# An antibody Fv against a Flavobacteriales nucleotide pyrophosphohydrolase

The target, a nucleotide pyrophosphohydrolase from Flavobacteriales: MDKKKILQLILEERQKQDEKWGEQNHNIYKWLAILGEEVGEVNKAVLEDNYKDVIDELVQIGAVTVAMIESLERNRK

The starting Fv: VH: QVQLQQWGAGLLKPSETLSLTCAVYGGSFRGYAFSWIRQPPGKGLEWIGEIFPFGVTFYNPSLKSRVTMSVDTSKNQFSLKVSSVTAADTAVYFCARVQAHGEAFDVWGKGTTVTVSS VL: QSVLTQPPSASGTPGQRVSISCSGSSSNIGRMNVWWYQQLPGTAPKLLIFNNNRRPSGVPDRFSGSKSGTSASLAISGLRSEDEADYYCAAQDYDGPYDVFGTGTKVTVL

Structure prediction before any mutation:
């Protein structure tokens, strides 16, 4: 799977999140906590020897990062 | 179907420590945050705090000095302690699961009535 | 400390539309999403509206939410006797890592 395909998975996940949850707005502390949870899910998936879940959680980290940037830029000032 | 069951001592004396536990059944524990909310008799809801399973906690500033939350991911449980209780801590205490993306308490426990005597 | 202010009560007859305001500040409603809870007498609160205007599965479409500036509103159209309950708004604070609830509104159906 090449770089373009990987970025497309992240974009598709962001689109699904918007359809399901709508616009996400969090303070920086909550965003960092959400991101930390996704990192923890990767660690769990590795320890459970579940490669598919590792990839899915890494896509979630990418999607959370995108959503976090969108939210911070929207709510500057 | 996801359910939260909560338990703990319901009758306390002033200065004791309130201790409540909440367990998640029939649904996911990981990927969620967890919260405690209380409601004094005849009053509104007061947010106490929120804990993420990997240890990050947030507390209501007005309660922060007396409150500790913890999580036991091996048992799908999270807990609340409130030290040095007084009559002002008399309330129904609810646990809730938080869907962080929606900022929603999507599942609530049925509540535990806590009475601080005297 | 930020507090979300709601009217203490609202009332209407069956079939009417009732609106509940929720007033906050630029540090909460102005930047953050609003959610609403319904609390029927003697029960735990139930999520009614999340992320300003979205309904979870099972919530009738006669419940709607909106926000503008530093205020939010819950509307109940086609008011029914089972809607008699306490209603709370809630929001995150942008500057601090905590949530706040509104003061609560008791809705009475005549």
């Amino acid at each position: 799977m090449d770089k373009k395909k990987i970025l497309q998975l992240i974009l598709e996940e962001r689109q699904k999140q918007d359809e399901k949850w709508g616009e996400q707005n969090h303070n920086i502390y909550k965003w960092l906590a959400i991101l930390g949870e996704e990192v923890g899910e990767v660690n769990k998936a590795v320890l459970e020897d579940n490669y598919k879940d590792v990839i899915d959680e890494l896509v979630q980290i990418g999607a959370v990062t995108v959503a976090m940037i969108e939210s911070l830029e929207r709510n500057r000032k | 179907q996801v359910q939260l069951q909560q338990w703990g001592a319901g009758l306390l004396k002033p200065s004791e420590t309130l201790s409540l536990t909440c367990a998640v059944y029939g649904g996911s524990f990981r990927g969620y945050a967890f919260s405690w909310i209380r409601q004094p008799p005849g009053k509104g809801l007061e947010w106490i705090g929120e804990i993420f399973p990997f240890g990050v906690t947030f507390y209501n500033p007005s309660l922060k000095s007396r409150v500790t939350m913890s999580v036991d991911t091996s048992k799908n449980q999270f807990s609340l302690k409130v030290s040095s209780v007084t009559a002002a801590d008399t309330a129904v205490y609810f646990c809730a699961r938080v869907q962080a993306h929606g900022e929603a308490f999507d599942v609530w426990g049925k509540g535990t009535t806590v009475t601080v005597s005297s | 400390q930020s507090v979300l202010t709601q009217p203490p009560s609202a009332s209407g007859t069956p079939g009417q539309r009732v609106s509940i305001s929720c007033s906050g500040s630029s540090s909460n409603i102005g930047r953050m999403n609003v959610w609403w809870y319904q609390q029927l007498p003697g029960t735990a609160p139930k999520l009614l509206i999340f992320n300003n205007n979205r309904r979870p599965s099972g919530v009738p479409d006669r419940f709607s939410g909106s926000k503008s500036g530093t205020s939010a509103s819950l509307a109940i159209s086609g008011l029914r006797s089972e809607d008699e309950a306490d209603y709370y708004c809630a929001a995150q604070d942008y500057d601090g890592p905590y949530d706040v609830f509104g003061t609560g509104t008791k809705v009475t159906v005549l």

All structures and binding outcomes here were computed, and none came from an assay. Residues are numbered sequentially along each chain, and the antibody's are marked heavy or light.

In the starting model, heavy CDR-H1 and CDR-H2 lay along a target helix bearing Tyr29, Lys30, Ala33, Glu37 and Glu41. CDR-H3 and the light chain gathered around target Trp21 and the following loop, Gly22 to Asn27. The light chain also reached Asn75 and Lys77 at the target's C-terminal end. Each trial was compared with the parent sequence, the best design up to that point.

## CDR-L3 and the heavy loops, from target Trp21 to Ala33

Trial 1, light Y98L, ranked about level with the parent sequence. The tyrosine had only grazed target Asn27, and the leucine made no lasting contact, so there was probably little to lose.

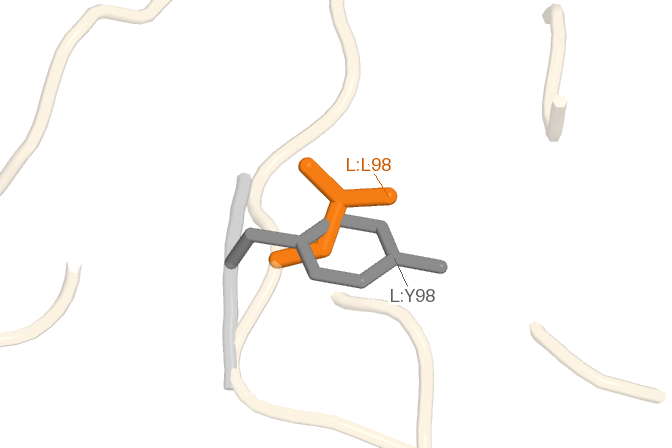
Light Y98L, with the old side chain gray and the new one orange; target residues, blue in these close-ups, are too distant to be drawn here. Only one of the repeated predictions is pictured each time, with dashes for its possible hydrogen bonds; some don't hold up in repeat predictions, and the text doesn't count them.

In trial 2, light Q92S left predicted affinity essentially unchanged. The glutamine had hydrogen-bonded to target His26 and Asn27 and rested against His26 and Lys30, whereas the short serine merely brushed Lys30. Light Arg31 also lost its bond to the target Asn75 backbone. The contacts do not explain why these losses were tolerated.

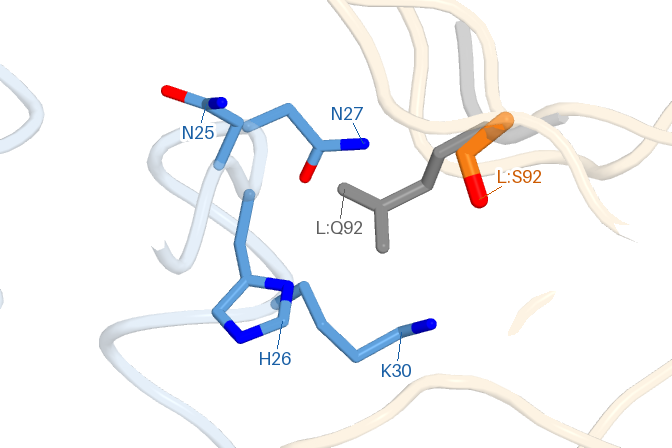
Light Q92S beside target Asn25, His26, Asn27 and Lys30.

Trial 3, heavy F58M/G102T, gave a better predicted binder and became the parent sequence. In CDR-H2, methionine kept the phenylalanine's contacts with target Tyr29 and Lys30 but gave up Ala33. In CDR-H3, threonine packed against target Trp21, which glycine had hardly reached. Heavy His101 also gained contact with target Gln17, while light Arg54 lost its packing with target Gly22 and light Gln92 a hydrogen bond to target Asn27. Covering more of the tryptophan ring is a plausible source of the gain, but neither mutation was tried alone.

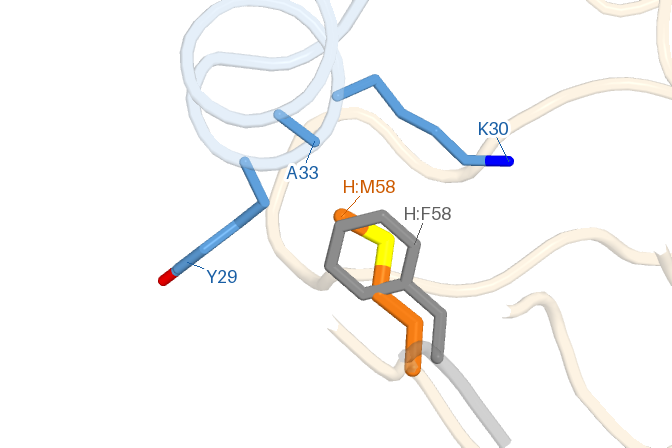
Heavy F58M with target Tyr29, Lys30 and Ala33.

Light Y94N, in trial 4, ranked about the same and was not kept. The tyrosine had lain against target Asn75 and hydrogen-bonded to its backbone, while asparagine only skimmed Asn27 and Asn75. Those tyrosine contacts apparently added little on balance.

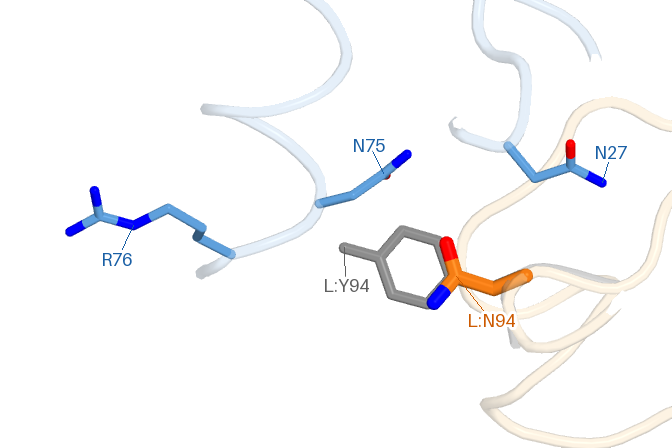
Light Y94N near target Asn27, Asn75 and Arg76.

## The heavy chain and the target helices

Trial 5 introduced heavy R30Y/M58Q, and predicted affinity was lower. Heavy Arg30 had formed a salt bridge with target Glu41, whereas tyrosine simply leaned on target Lys44. At heavy 58, glutamine traded methionine's packing against target Tyr29 for hydrogen bonds to that residue's backbone and to target Lys30. The light chain lost contacts too, including the bond from the Arg31 backbone to target Asn75. Either the missing charge or the reduced nonpolar packing could have been responsible.

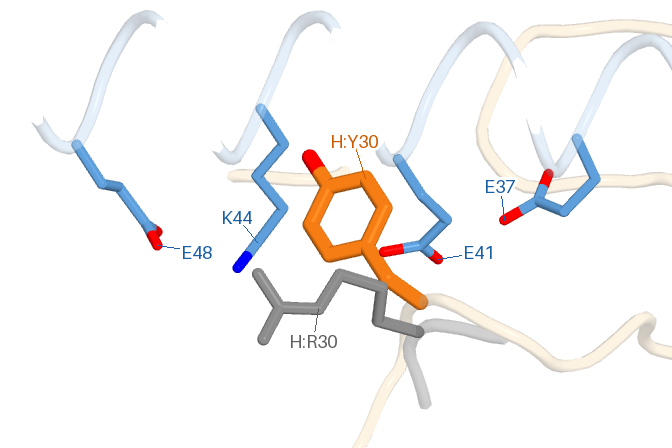
Heavy R30Y with target Glu37, Glu41, Lys44 and Glu48.

With heavy P53S, trial 6 ranked alongside the parent sequence, which stayed in place. Proline had packed against target Glu37, and serine hydrogen-bonded to it instead, as did the backbone of heavy Gly31. Heavy His101 lost its contact with target Gln17. Bonds to a carboxylate must replace those it makes with water, which may be why the exchange brought no net gain.

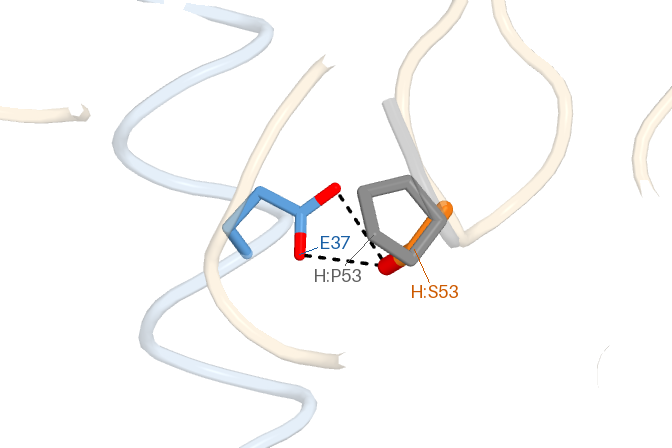
Heavy P53S next to target Glu37.

Trial 7, heavy H101L, made no clear difference to predicted affinity and was not carried forward. Leucine preserved the packing with target Gln17 and the main-chain hydrogen bond to target His26, but lost the histidine's contact with Trp21. New bonds from heavy Gly31 to target Glu41 and from light Asn51 to target Gln24 may have compensated.

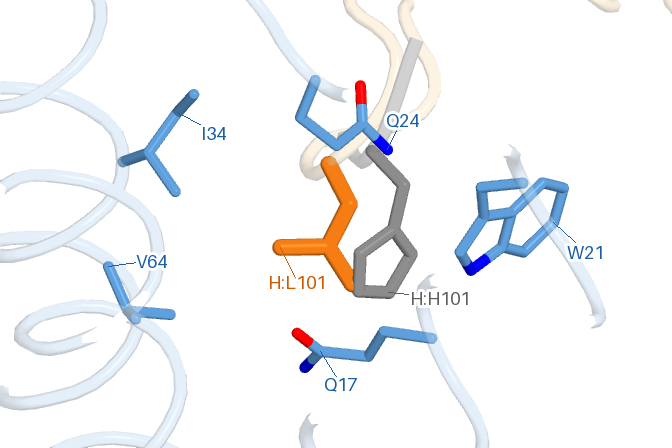
Heavy H101L among target Gln17, Trp21, Gln24, Ile34 and Val64.

In trial 8, heavy R30K ranked higher and became the parent sequence. Arginine had paired with target Glu41, but also sat close to the positive charge of target Lys44. Lysine still lay against Glu41, formed its salt bridge with target Glu57, and no longer crowded Lys44. It probably suited this acidic patch by keeping an ion pair with less repulsion. Elsewhere, heavy His101 gained a hydrogen bond to target Gln17 and packing with Gln24, while heavy Phe52 lost touch with target Ile34.

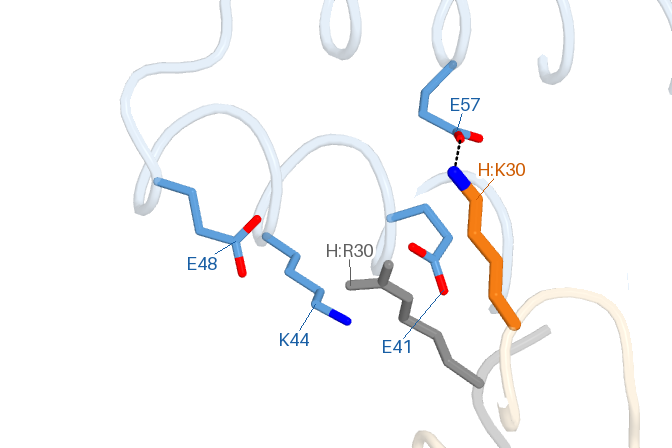
Heavy R30K with target Glu41, Lys44, Glu48 and Glu57.

Trial 9, heavy H101L/light D95Y, was a poorer predicted binder. Leucine again held the Gln17 packing and His26 bond on the target, but now gave up a hydrogen bond to Gln17 and contact with Gln24 as well as Trp21. At light 95, aspartate and tyrosine alike scarcely reached target Tyr29. The neutral result of trial 7 casts suspicion on D95Y, yet the histidine had more to lose in this parent sequence, so the cause remains open.

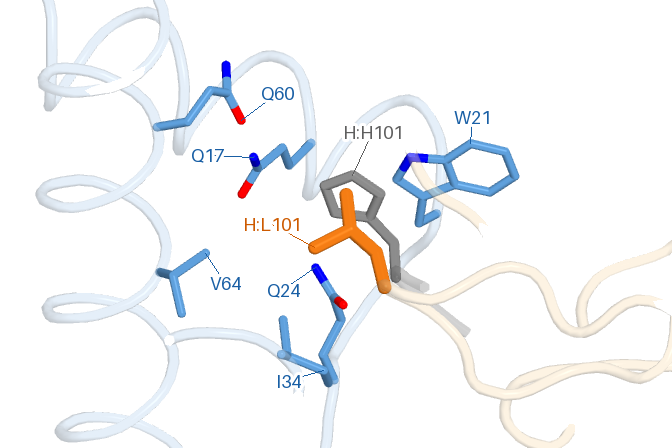
Heavy H101L with target residues including Gln17, Trp21, Gln24 and Gln60.

## Around the target loop and Lys30

Predicted affinity in trial 10, light N33E, was lower. Both residues packed against target Asn25 and hydrogen-bonded to it, but asparagine had also bonded to the backbone of target Glu23. A carboxylate cannot donate a hydrogen bond as an amide does, and this one sat near Glu23's own negative charge. Those changes likely explain the drop, although other contacts shifted too, and the light Arg31 backbone again lost its bond to target Asn75.

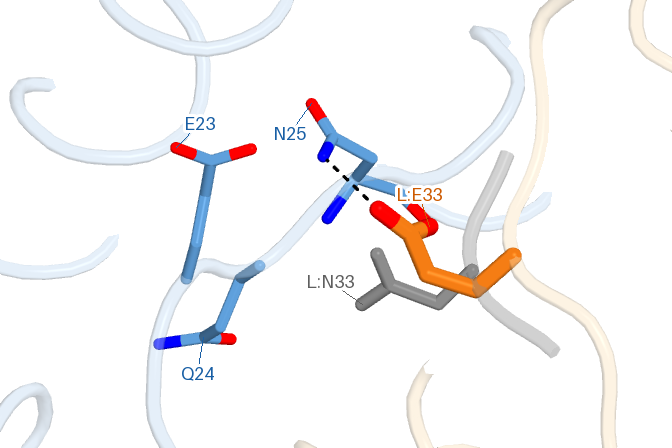
Light N33E beside target Glu23, Gln24 and Asn25.

Heavy E103Q, in trial 11, gave higher predicted affinity and was carried forward. Glutamine kept the packing against target His26 and Lys30, and replaced the salt bridge to that lysine with a hydrogen bond. Target Lys30 had another acidic partner in heavy Glu50, so a neutral amide may have served it at a smaller cost in shedding water. Light Met32 also gained contact with target Asn27, and light Tyr94 with the target's Asn75 backbone and Lys77. Heavy His101 let go of target Gln17 and Gln24, suggesting that those contacts were dispensable.

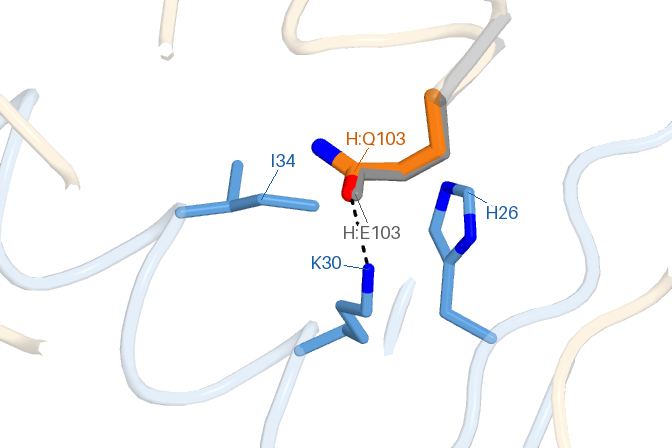
Heavy E103Q with target His26, Lys30 and Ile34.

Trial 12, light Q92T, ranked lower than this new parent sequence. Threonine hydrogen-bonded to target Asn27 but lost glutamine's hold on His26 and Lys30. Shortening alone is an unconvincing reason, since serine had been tolerated in trial 2. Threonine's branched side chain may have fitted less well, or the intervening mutations may have made the position more sensitive. Light Arg31 also lost all its hydrogen bonding to target Asn75.

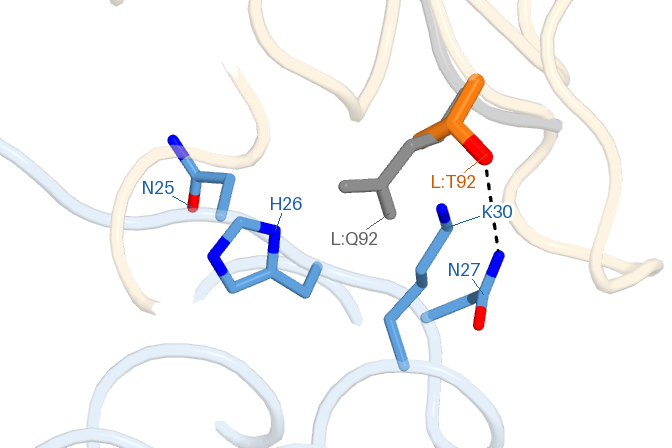
Light Q92T near target Asn25, His26, Asn27 and Lys30.

## CDR-L1, the target's C-terminal end and the acidic patch

Light R31E made trial 13 a poorer predicted binder. Glutamate kept the main-chain bond and packing with target Asn75, but lost arginine's bond to the Asn75 backbone and its contact with target Lys77. The salt bridge from light Asp95 to that lysine also disappeared. An acid might look attractive near a lysine, but arginine's reach and ability to donate hydrogen bonds seem to have mattered more.

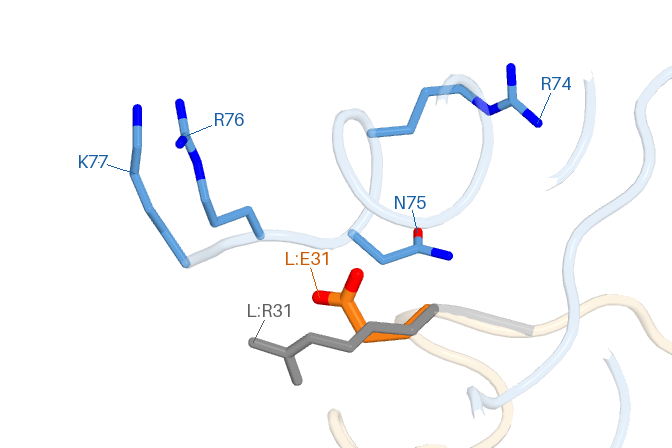
Light R31E with target Arg74, Asn75, Arg76 and Lys77.

Trial 14, heavy K30N/light N33Q, ranked far lower. The short, neutral asparagine at heavy 30 lost the salt bridge to target Glu57 and made only glancing contact with Glu41 and Lys44. At light 33, the longer glutamine lay against target Gln24 and Asn25 and bonded to the Asn25 backbone, abandoning that of Glu23. Packing against target Glu41 and Trp21 diminished elsewhere, and the light Arg31 backbone lost its bond to target Asn75. Both mutations plausibly contributed, in shares that cannot be separated.

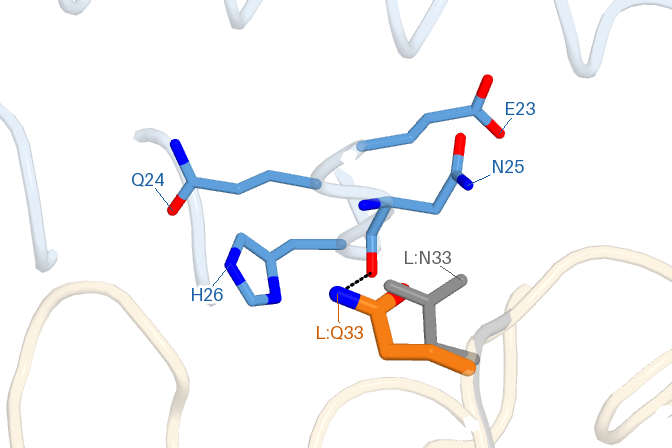
Light N33Q beside target Glu23, Gln24, Asn25 and His26.

In trial 15, light M32H lowered predicted affinity. Methionine had stretched along target Asn25, His26 and Asn27. Histidine gained a bond to the Asn25 backbone but packed only against Asn27, and light Arg31 and Tyr94 lost contacts at the target's C-terminal end. A flexible nonpolar chain probably followed this loop better than a rigid polar ring.

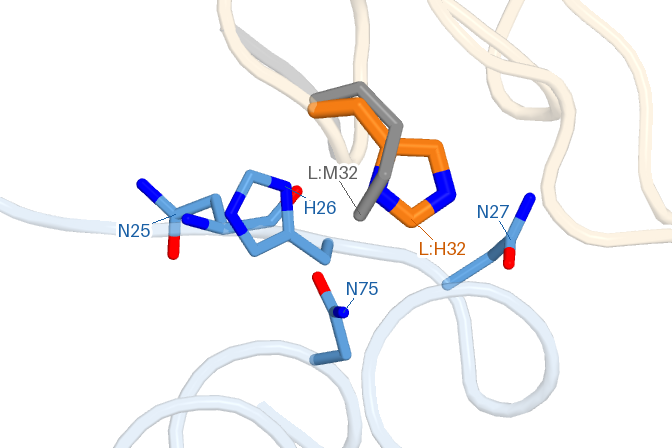
Light M32H with target Asn25, His26, Asn27 and Asn75.

## CDR-L3, CDR-H2 and CDR-L2

Trial 16, light D93S, ranked about the same, leaving the parent sequence as it was. This position bonded to target Asn27 through its main chain both before and after, which presumably made the side chain unimportant.

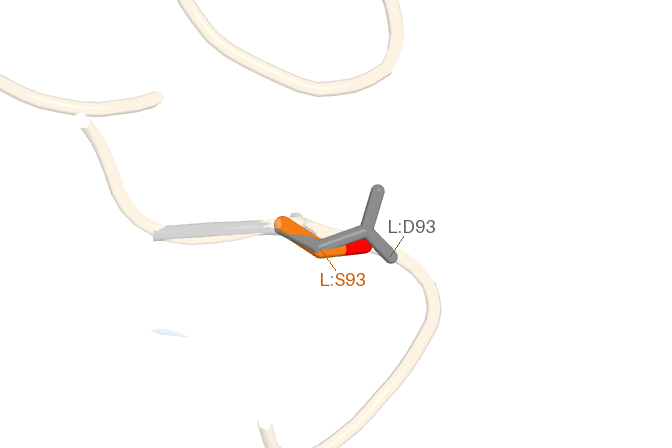
Light D93S, with no target residue near enough to be drawn.

Trial 17, heavy E50G/light N51R, was a far poorer predicted binder. Heavy Glu50 had formed a salt bridge with target Lys30, and light Asn51 had hydrogen-bonded to the backbone of target Trp21. The variant could not be placed reliably on the target, so its contacts are unknown. Glycine removed a counter-charge and arginine may have been too bulky, but either explanation is conjecture.

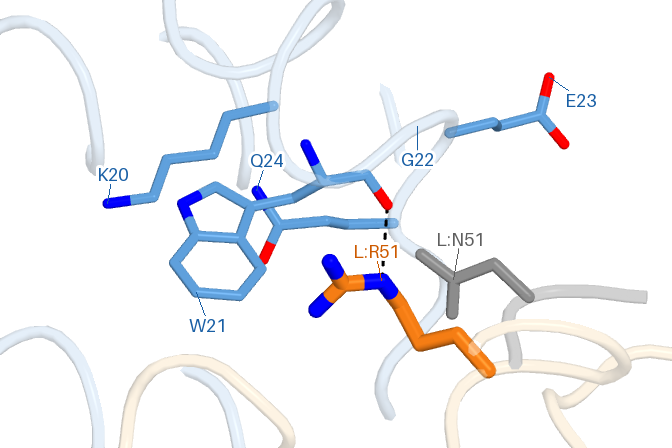
Light N51R with target Lys20, Trp21, Gly22, Glu23 and Gln24.

## The whole interface

The best design came from trial 11. It carried heavy R30K/F58M/G102T/E103Q with an unchanged light chain, ranked far higher than the start, and had a confidently predicted interface.

Its sequence: VH: QVQLQQWGAGLLKPSETLSLTCAVYGGSFKGYAFSWIRQPPGKGLEWIGEIFPFGVTMYNPSLKSRVTMSVDTSKNQFSLKVSSVTAADTAVYFCARVQAHTQAFDVWGKGTTVTVSS VL: QSVLTQPPSASGTPGQRVSISCSGSSSNIGRMNVWWYQQLPGTAPKLLIFNNNRRPSGVPDRFSGSKSGTSASLAISGLRSEDEADYYCAAQDYDGPYDVFGTGTKVTVL

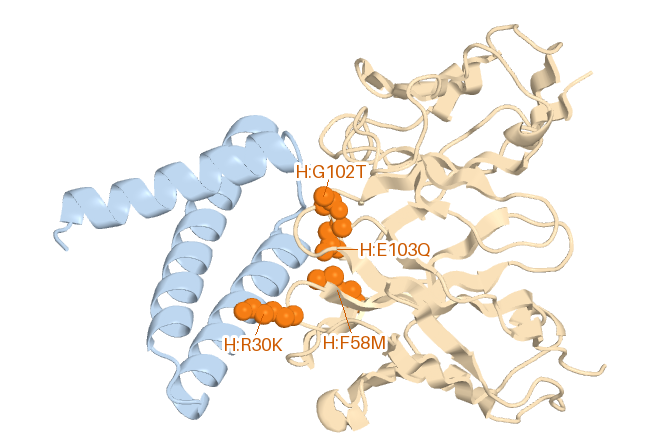
The final complex, with the target pale blue, the binder pale orange and the side chains that differ from the start as orange spheres.

Along the target helices, the predictions favor carefully placed charge. Lysine at heavy 30 suited target Glu41 and Glu57 better than arginine did. Around target Lys30, the preferred arrangement was acidic heavy Glu50 and light Asp99 with a neutral glutamine at heavy 103. Heavy Phe52 and Phe54 covered the adjoining helix surface, though neither was varied. Methionine at heavy 58, against target Tyr29, and threonine at heavy 102, against target Trp21, were favored as a pair.

Along the target loop and C-terminal end, the predictions favor keeping CDR-L1: a long hydrogen-bond donor at light Arg31, a flexible nonpolar chain at light Met32, and a short amide at light Asn33. Light 93, 94 and 98 and heavy 53 each tolerated the substitution tried, and light 92 accepted serine in an early parent sequence.

The predictions argue against glutamate at light 31 or 33, histidine at light 32 and threonine at light 92. Removing the charge at heavy 30 or 50, or enlarging light Asn51, also looks unfavorable, although that evidence came only from paired mutations.